# Reading a Minibinder Interface on a Pleurotus ABM Domain

The surface this binder covers is a patchwork of helices, strands and loops, with hydrophobic side chains lying among charged ones. It belongs to an ABM domain-containing protein from Pleurotus.

Target sequence: MTVTEFAKFKVLPPFTCSSPEILEFLADVGKKQHAFSGYPLRFYQDVKSPDAVYLVSGWDTVEDHGKWSATDASRKVIERCMLEKLVAIEGLAHLEVEFPSLPGEWKGIAHVVVEKEGNPVADVNVEESFKNATHQIYVARDQTSPCGEVFQLAVLKDDVTGLEGKWDGVANFLAVN

Starting design, a 72-residue helical minibinder: MKKEELEEHKKEFREIIEENKGVSDPNRFLNVLIRVHNLFVAIEFDEDDKEVILELAEYVFSELDKIFLDSR

Folding the sequences together gives this model.
């Protein structure tokens, strides 16, 4: 069973998601990680926080992600990011969702953590949130969460233009090529 | 940045990395990388700190190599 990587970057001042340095970094990690993992990377820009970028991709296992992070290729990407202070890493999850089951060409995503340490922490009405949009919903445990987080992830065919409910993040596809 | 500040940062990175040395759990390894990365990018360097930035980065990568060797 594959897992779905769901990570959040914060683009650091003075850069923005439009900055060539950021787009080049995202494209570079997309190319190098894809070559190692066999899974494409997709990036999304948060609608409310335009300096937030989500990464969605796949791994055969969390162990393979760890092996990637020990490679020379990943080190070079990390070195560049650190030296140029391009992004901070605000979150990393490995959702128990088969990455190939996600619609790969869809444009929008939304997420919310619904459970921590076995306790409900949010309640979002999915049908009200997306009643006028083609979407798929995934409820998945983060396999690597230290506090037992369960995510609700919505993947939307088109850009998110209207949203009801309280989601932790809502983002639209960011082209990095 | 003063030399004492640089040595305090080096100590902080070393402690994080040594706390996790010898760990083969991929999740703990990834978490160390994230902590180290975020600590580094949060440091405010003066405009003329270019040599200090490179020295600290070289130190950090040298310490991370100790974990990478254990994970290979």
């Amino acid at each position: 069973m594959t897992v779905t990587e769901f990570a959040k970057f914060k683009v650091l001042p003075p850069f923005t998601c439009s900055s060539p340095e950021i787009l080049e970094f995202l494209a570079d990690v997309g190319k190098k990680q894809h070559a190692f993992s066999g899974y494409p990377l997709r990036f999304y820009q948060d609608v409310k926080s335009p300096d937030a970028v989500y990464l969605v991709s796949g791994w055969d296992t969390v162990e393979d992600h760890g092996k990637w992070s020990a490679t020379d290729a990943s080190r070079k990407v990390i070195e560049r990011c650190m030296l140029e202070k391009l992004v901070a890493i605000e979150g990393l999850a490995h959702l128990e969702v088969e990455f190939p089951s996600l619609p790969g060409e869809w444009k929008g995503i939304a997420h919310v953590v619904v459970e921590k340490e076995g306790n409900p922490v949010a309640d979002v009405n999915v049908e009200e949130s997306f009643k006028n949009a083609t979407h798929q919903i995934y409820v998945a445990r983060d396999q690597t969460s230290p506090c037992g987080e369960v995510f609700q992830l919505a993947v939307l065919k088109d850009d998110v233009t209207g949203l009801e409910g309280k989601w932790d993040g809502v983002a639209n596809f960011l082209a990095v090529n | 940045m003063k030399k004492e500040e640089l040595e305090e940062h080096k100590k902080e990175f070393r402690e994080i990395i040594e706390e996790n040395k010898g760990v083969s759990d991929p999740n703990r390894f990834l978490n160390v990388l994230i902590r180290v990365h975020n600590l580094f990018v949060a440091i405010e360097f003066d405009e003329d700190d270019k040599e200090v930035i490179l020295e600290l980065a070289e130190y950090v990568f040298s310490e991370l190599d100790k974990i990478f060797l254990d994970s290979r």

Every complex here is a computer model, and every outcome is a prediction rather than a measurement. Each trial makes replacements in the parent, the best binder so far.

## The second helix and its neighbor

What happens with L to T at position 30 and N to Y at position 38? The leucine rests on target H65, G66 and L92, while the asparagine hydrogen-bonds to the backbone of target I89. The calculation strongly disfavors the pair. No reliable docked arrangement emerges, so we cannot read new contacts or divide the blame.

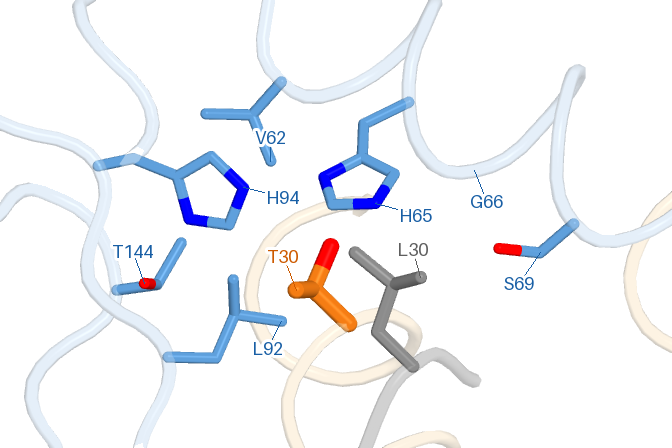
L to T at position 30 near target H65, G66 and L92, with the old side chain gray, the new one orange and target residues blue. The close-ups each come from a single predicted structure, whose polar contacts are dashed; a bond that most other predictions lack is treated as absent in the text.

How about F to V at position 61, where the ring lies against target R75, E79 and M82? Predicted binding is about the same. Valine only grazes R75 and E79, but binder F68 now reaches R75, which may compensate.

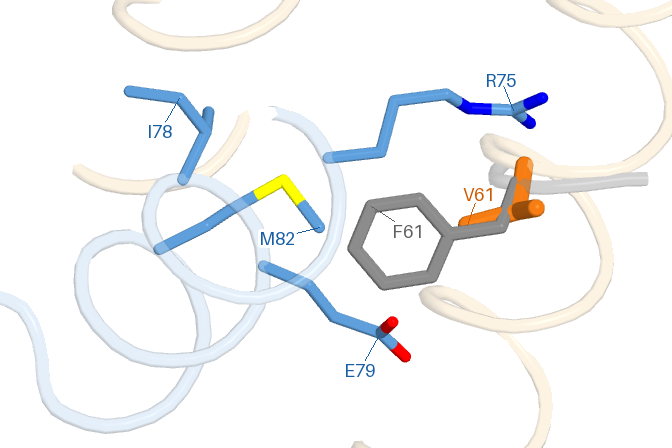
F to V at position 61, with target R75, I78, E79 and M82.

Suppose we take H to M at position 37 and F to H at position 61? The original histidine touches target C81, M82 and I89 and hydrogen-bonds to the backbone of V87; the phenylalanine covers R75, E79 and M82. This design is predicted to bind more weakly. Methionine meets I78, M82 and I89 without that bond, and the new histidine holds only R75, partly through a backbone hydrogen bond. Thinner coverage of the hydrophobic patch may be the cost.

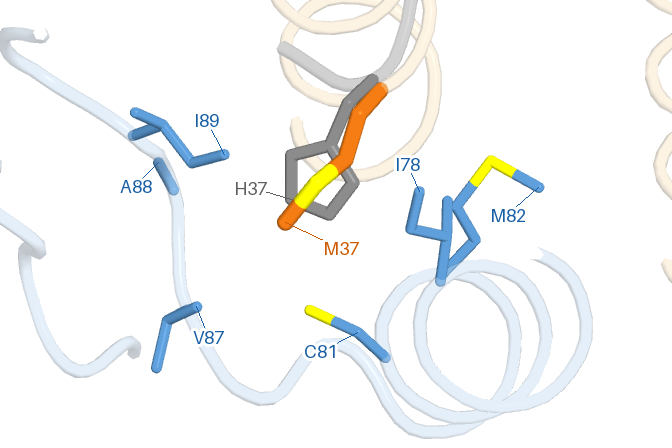
H to M at position 37, with target I78, C81, M82, V87 and I89.

What does F to W at position 40 do to a side chain that leans on target M82? The calculation is essentially indifferent. Tryptophan extends to L83 and K85 and hydrogen-bonds to the M82 backbone, while binder F68 replaces F61 against target R75. Added contacts need not add predicted affinity.

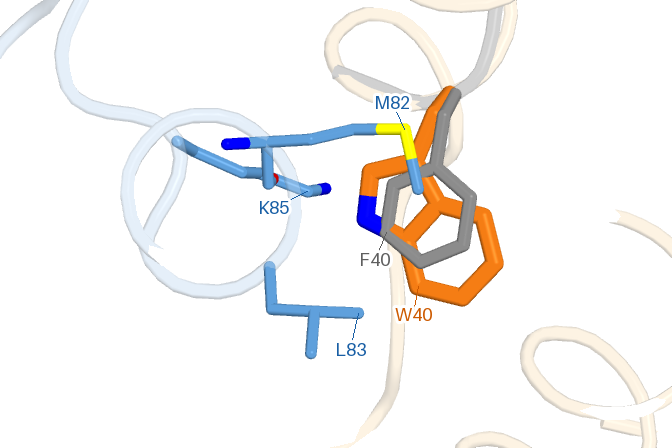
F to W at position 40, with target M82, L83 and K85.

And F to Q at position 29, where the ring just brushes target S69? The design is predicted to bind more tightly and becomes the parent. Glutamine makes no lasting contact with the target, so contacts do not explain the gain. Perhaps a polar side chain suits this rim better than a poorly buried ring.

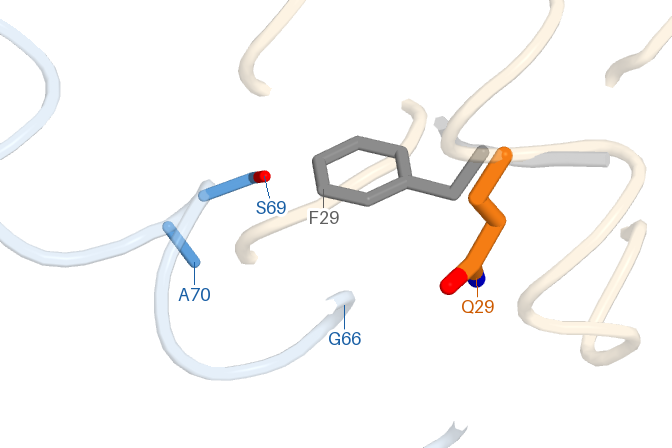
F to Q at position 29, with target G66, S69 and A70.

What follows from F to L at position 40 with D to S at position 65? The ring touches target M82, and the aspartate forms a salt bridge with target R75. The calculation disfavors the combination. Leucine still meets M82, and serine hydrogen-bonds to R75, but binder F61 slips off that arginine. Losing the charge pair is a plausible cause, though neither replacement is isolated.

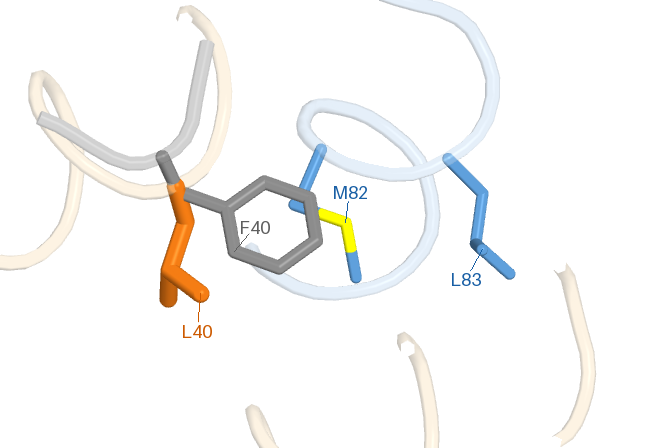
F to L at position 40, with target M82 and L83.

Now, what of L to R at position 30 and F to R at position 45? The leucine sits against target H65 and L92, the phenylalanine against target K85. Predicted binding is far weaker, and the model finds no dependable placement for the binder. Charge beside hydrophobic L92, or a positive charge near K85, could each be responsible.

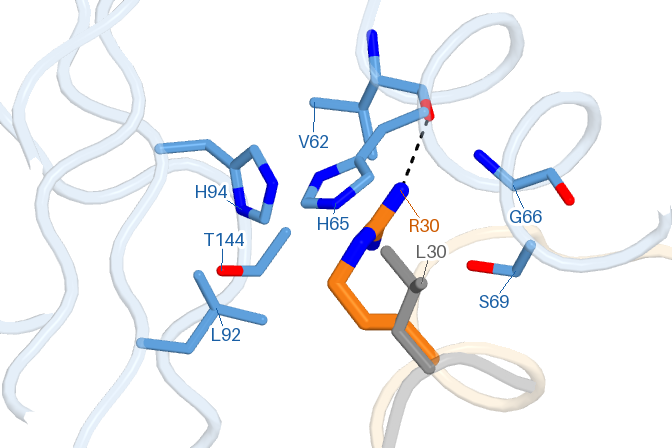
L to R at position 30, with target H65, G66, L92 and H94.

## The patch around target M82

Where does H to F at position 37 lead when joined by F to M at position 61? Histidine contacts target C81, M82, I89 and the V87 backbone; phenylalanine spans R75, I78, E79 and M82. Predicted binding hardly changes. The new ring gives up the hydrogen bond but fits among I78, C81, M82, V87 and I89. Methionine loses I78, keeps the rest and gains a backbone hydrogen bond with R75. Gains and losses may cancel.

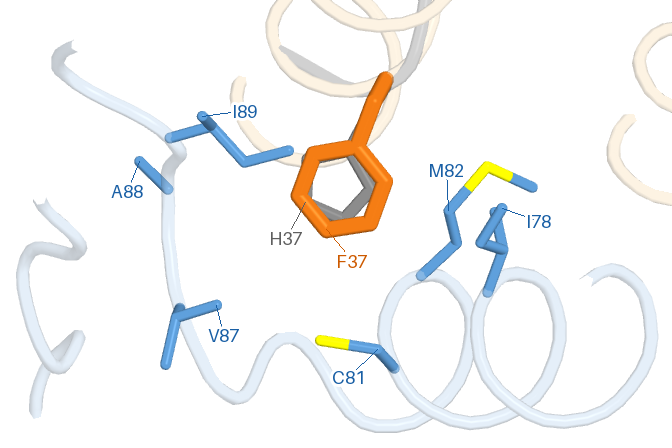
H to F at position 37, with target I78, C81, M82, V87 and I89.

What if H to F at position 37 comes instead with N to S at position 27? The histidine sits as before, and the asparagine hydrogen-bonds to the backbone of target T144. The calculation favors this pair, and both replacements pass into the parent. Phenylalanine nestles against target I78, C81, M82, A88 and I89. Serine still touches T144, while binder N31 takes over the hydrogen bond. A nonpolar ring plausibly suits this greasy patch, but neither replacement can claim the credit alone.

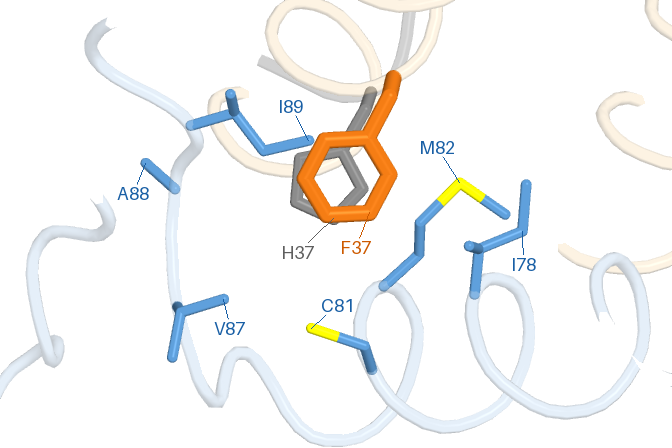
H to F at position 37, with target I78, C81, M82, A88 and I89.

## The rim and the third helix

Does Q to F at position 29 matter, given that the glutamine has no regular partner on the target? This reversal is predicted to bind much more weakly. The ring merely skims target S69 and R75, and binder N31 loses its bond to target T144. Glutamine is thus preferred in both backgrounds, perhaps because this position stays exposed to water.

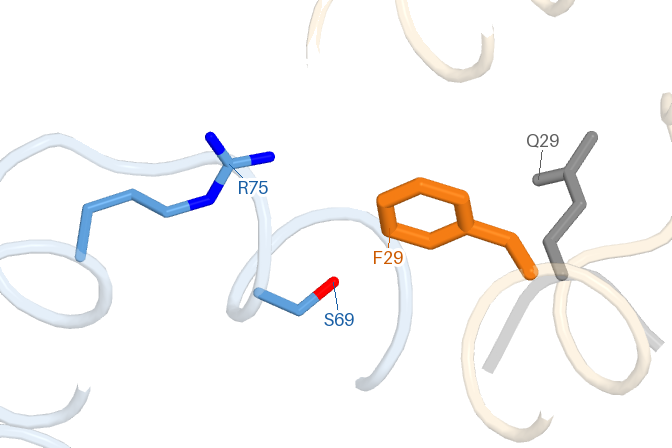
Q to F at position 29, with target S69 and R75.

How does E to N at position 58 fare, when the glutamate presses against the like charge of target E79? It is disfavored by the calculation. Asparagine removes the repulsion but scarcely reaches E79. The longer glutamate may offer useful packing, or may support the binder's helix better than asparagine does.

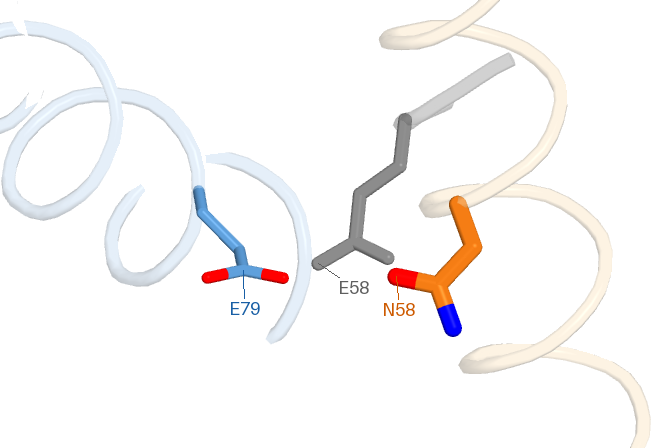
E to N at position 58, with target E79.

What about F to W at position 68, which in this parent has no consistent contact with the target? The prediction is for far weaker binding. Tryptophan reaches target A70, while binder N31 loses target T144 and binder F45 loses target L83. The larger ring may shift the binder's seating.

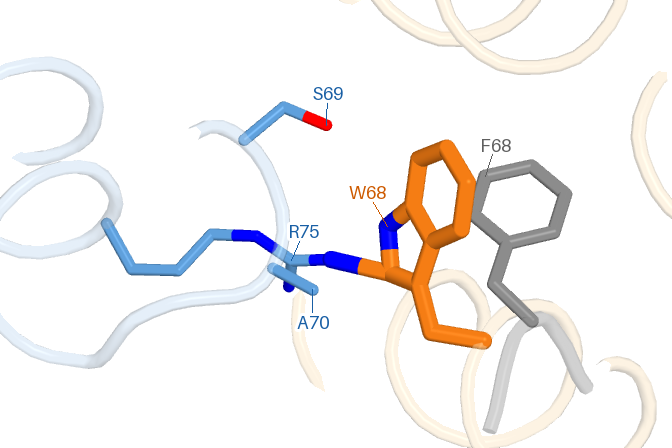
F to W at position 68, with the old binder laid onto the new pose, near target S69, A70 and R75.

What comes of E to S at position 58 with S to I at position 62? The glutamate adjoins target E79, and the original serine has no steady partner. The calculation disfavors the pair. Neither new side chain holds onto the target. Again, removing the like charge brings no benefit, possibly because packing goes with it, although the isoleucine may contribute.

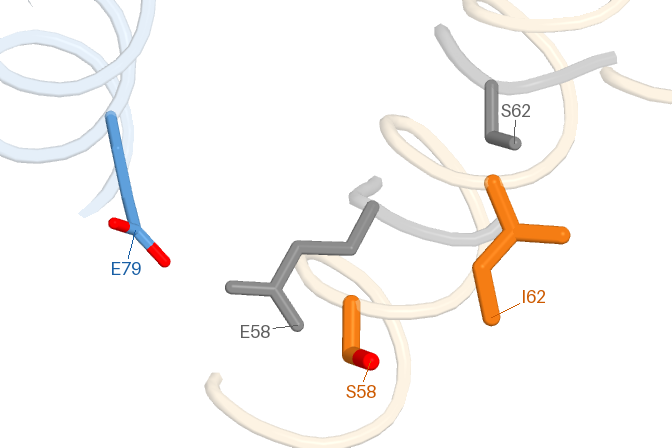
E to S at position 58 and S to I at position 62, with target E79.

## Along the second helix and its flanks

How do P to K at position 26 and A to W at position 42 play out? Proline rests on target V62 and E63, and alanine is just within reach of target K85. This design is predicted to bind far more weakly. Lysine meets E63 and G66 but leaves V62, and tryptophan spreads over target K10, L12 and A88. Either the lost proline or the added bulk could unsettle the helix.

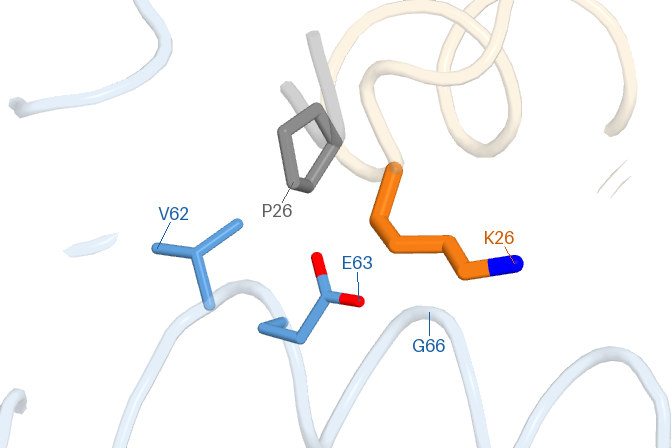
P to K at position 26, with target V62, E63 and G66.

What results from E to P at position 44 alongside F to W at position 68, where neither old residue regularly touches the target? Predicted binding weakens. Proline grazes target K85, while tryptophan lies against target A70 and R75 and hydrogen-bonds to the G66 backbone. The loss is smaller than with tryptophan alone, so the proline may soften it, yet the parent still leads.

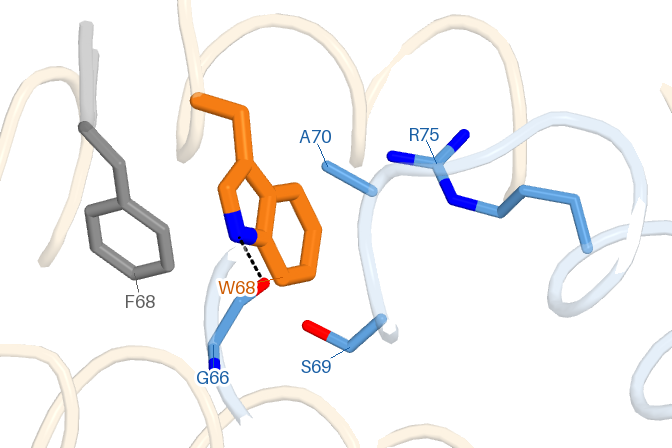
F to W at position 68, with target G66, S69, A70 and R75.

And P to S at position 26 by itself, at the contact with target V62 and E63? The calculation disfavors it. Serine retains V62 but loses E63. Since lysine also keeps only part of this contact, proline's rigid ring may provide a particular fit while steadying the start of the helix.

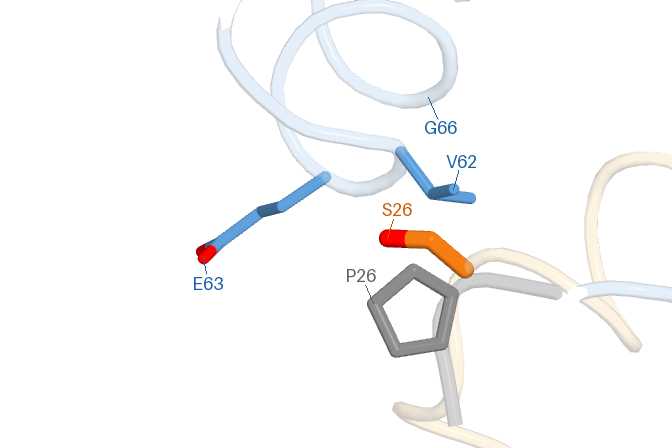
P to S at position 26, with target V62, E63 and G66.

What is the effect of F to Y at both positions 37 and 40? The first ring fills the patch bounded by target I78, C81, M82, A88 and I89; the second touches M82. The design is predicted to bind more weakly. Both tyrosines keep M82, and binder Y37 hydrogen-bonds to the backbone of target V87. That bond may not repay the cost of drawing hydroxyl groups out of water.

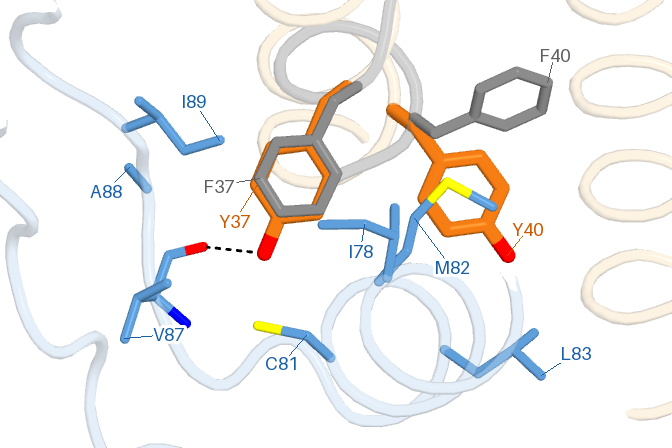
F to Y at positions 37 and 40, with target I78, C81, M82, L83, V87 and I89.

What happens with F to D at position 45, where the ring lies across target L83 and K85? The replacement is disfavored by the calculation. Aspartate makes only faint contact with K85 and forms no salt bridge. The ring probably benefits from the leucine and the lysine's hydrocarbon stem, which a short acid cannot cover.

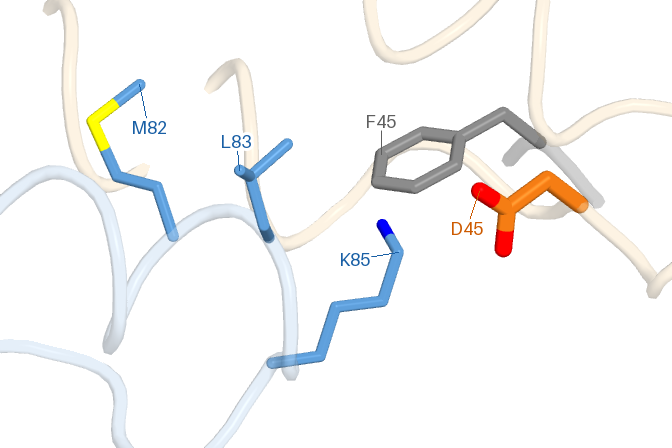
F to D at position 45, with target M82, L83 and K85.

## What this target wants

The best design overall carries N to S at position 27, F to Q at position 29 and H to F at position 37. It is predicted to bind more tightly than the start, with a confidently modeled interface.

Final sequence: MKKEELEEHKKEFREIIEENKGVSDPSRQLNVLIRVFNLFVAIEFDEDDKEVILELAEYVFSELDKIFLDSR

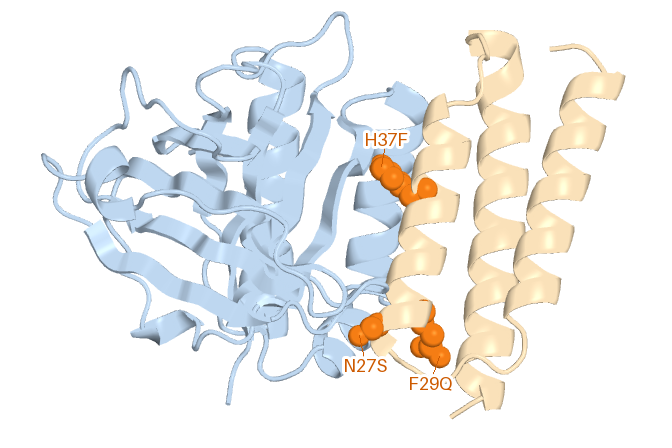
The whole final complex, with the target pale blue, the binder pale orange and side chains that differ from the start as orange spheres.

The predictions favor a hydrophobic center. Binder F37, F40 and F61 gather around target M82, I34 covers target I89 and L92, and F45 lies on target L83 and K85. Position 40 also tolerates tryptophan, and position 61 valine. At one end, the favored design keeps P26 against target V62 and E63, and L30 against target H65 and G66.

Polar anchors surround this center. Binder N31 and N38 hydrogen-bond to the target backbone at T144 and I89, and binder K50 and D65 pair with target E84 and R75. The N31 bond vanishes in every variant of this design, so its loss says little about any one replacement. The calculation prefers glutamine at position 29, and glutamate at 58 despite the neighboring like charge.

The predictions argue against phenylalanine at 29, tryptophan at 68, aspartate at 45 and giving up proline at 26. With less certainty, because the replacements come in pairs, they also argue against polar residues at 30, tyrosines at 37 and 40, and losing the acid at 65.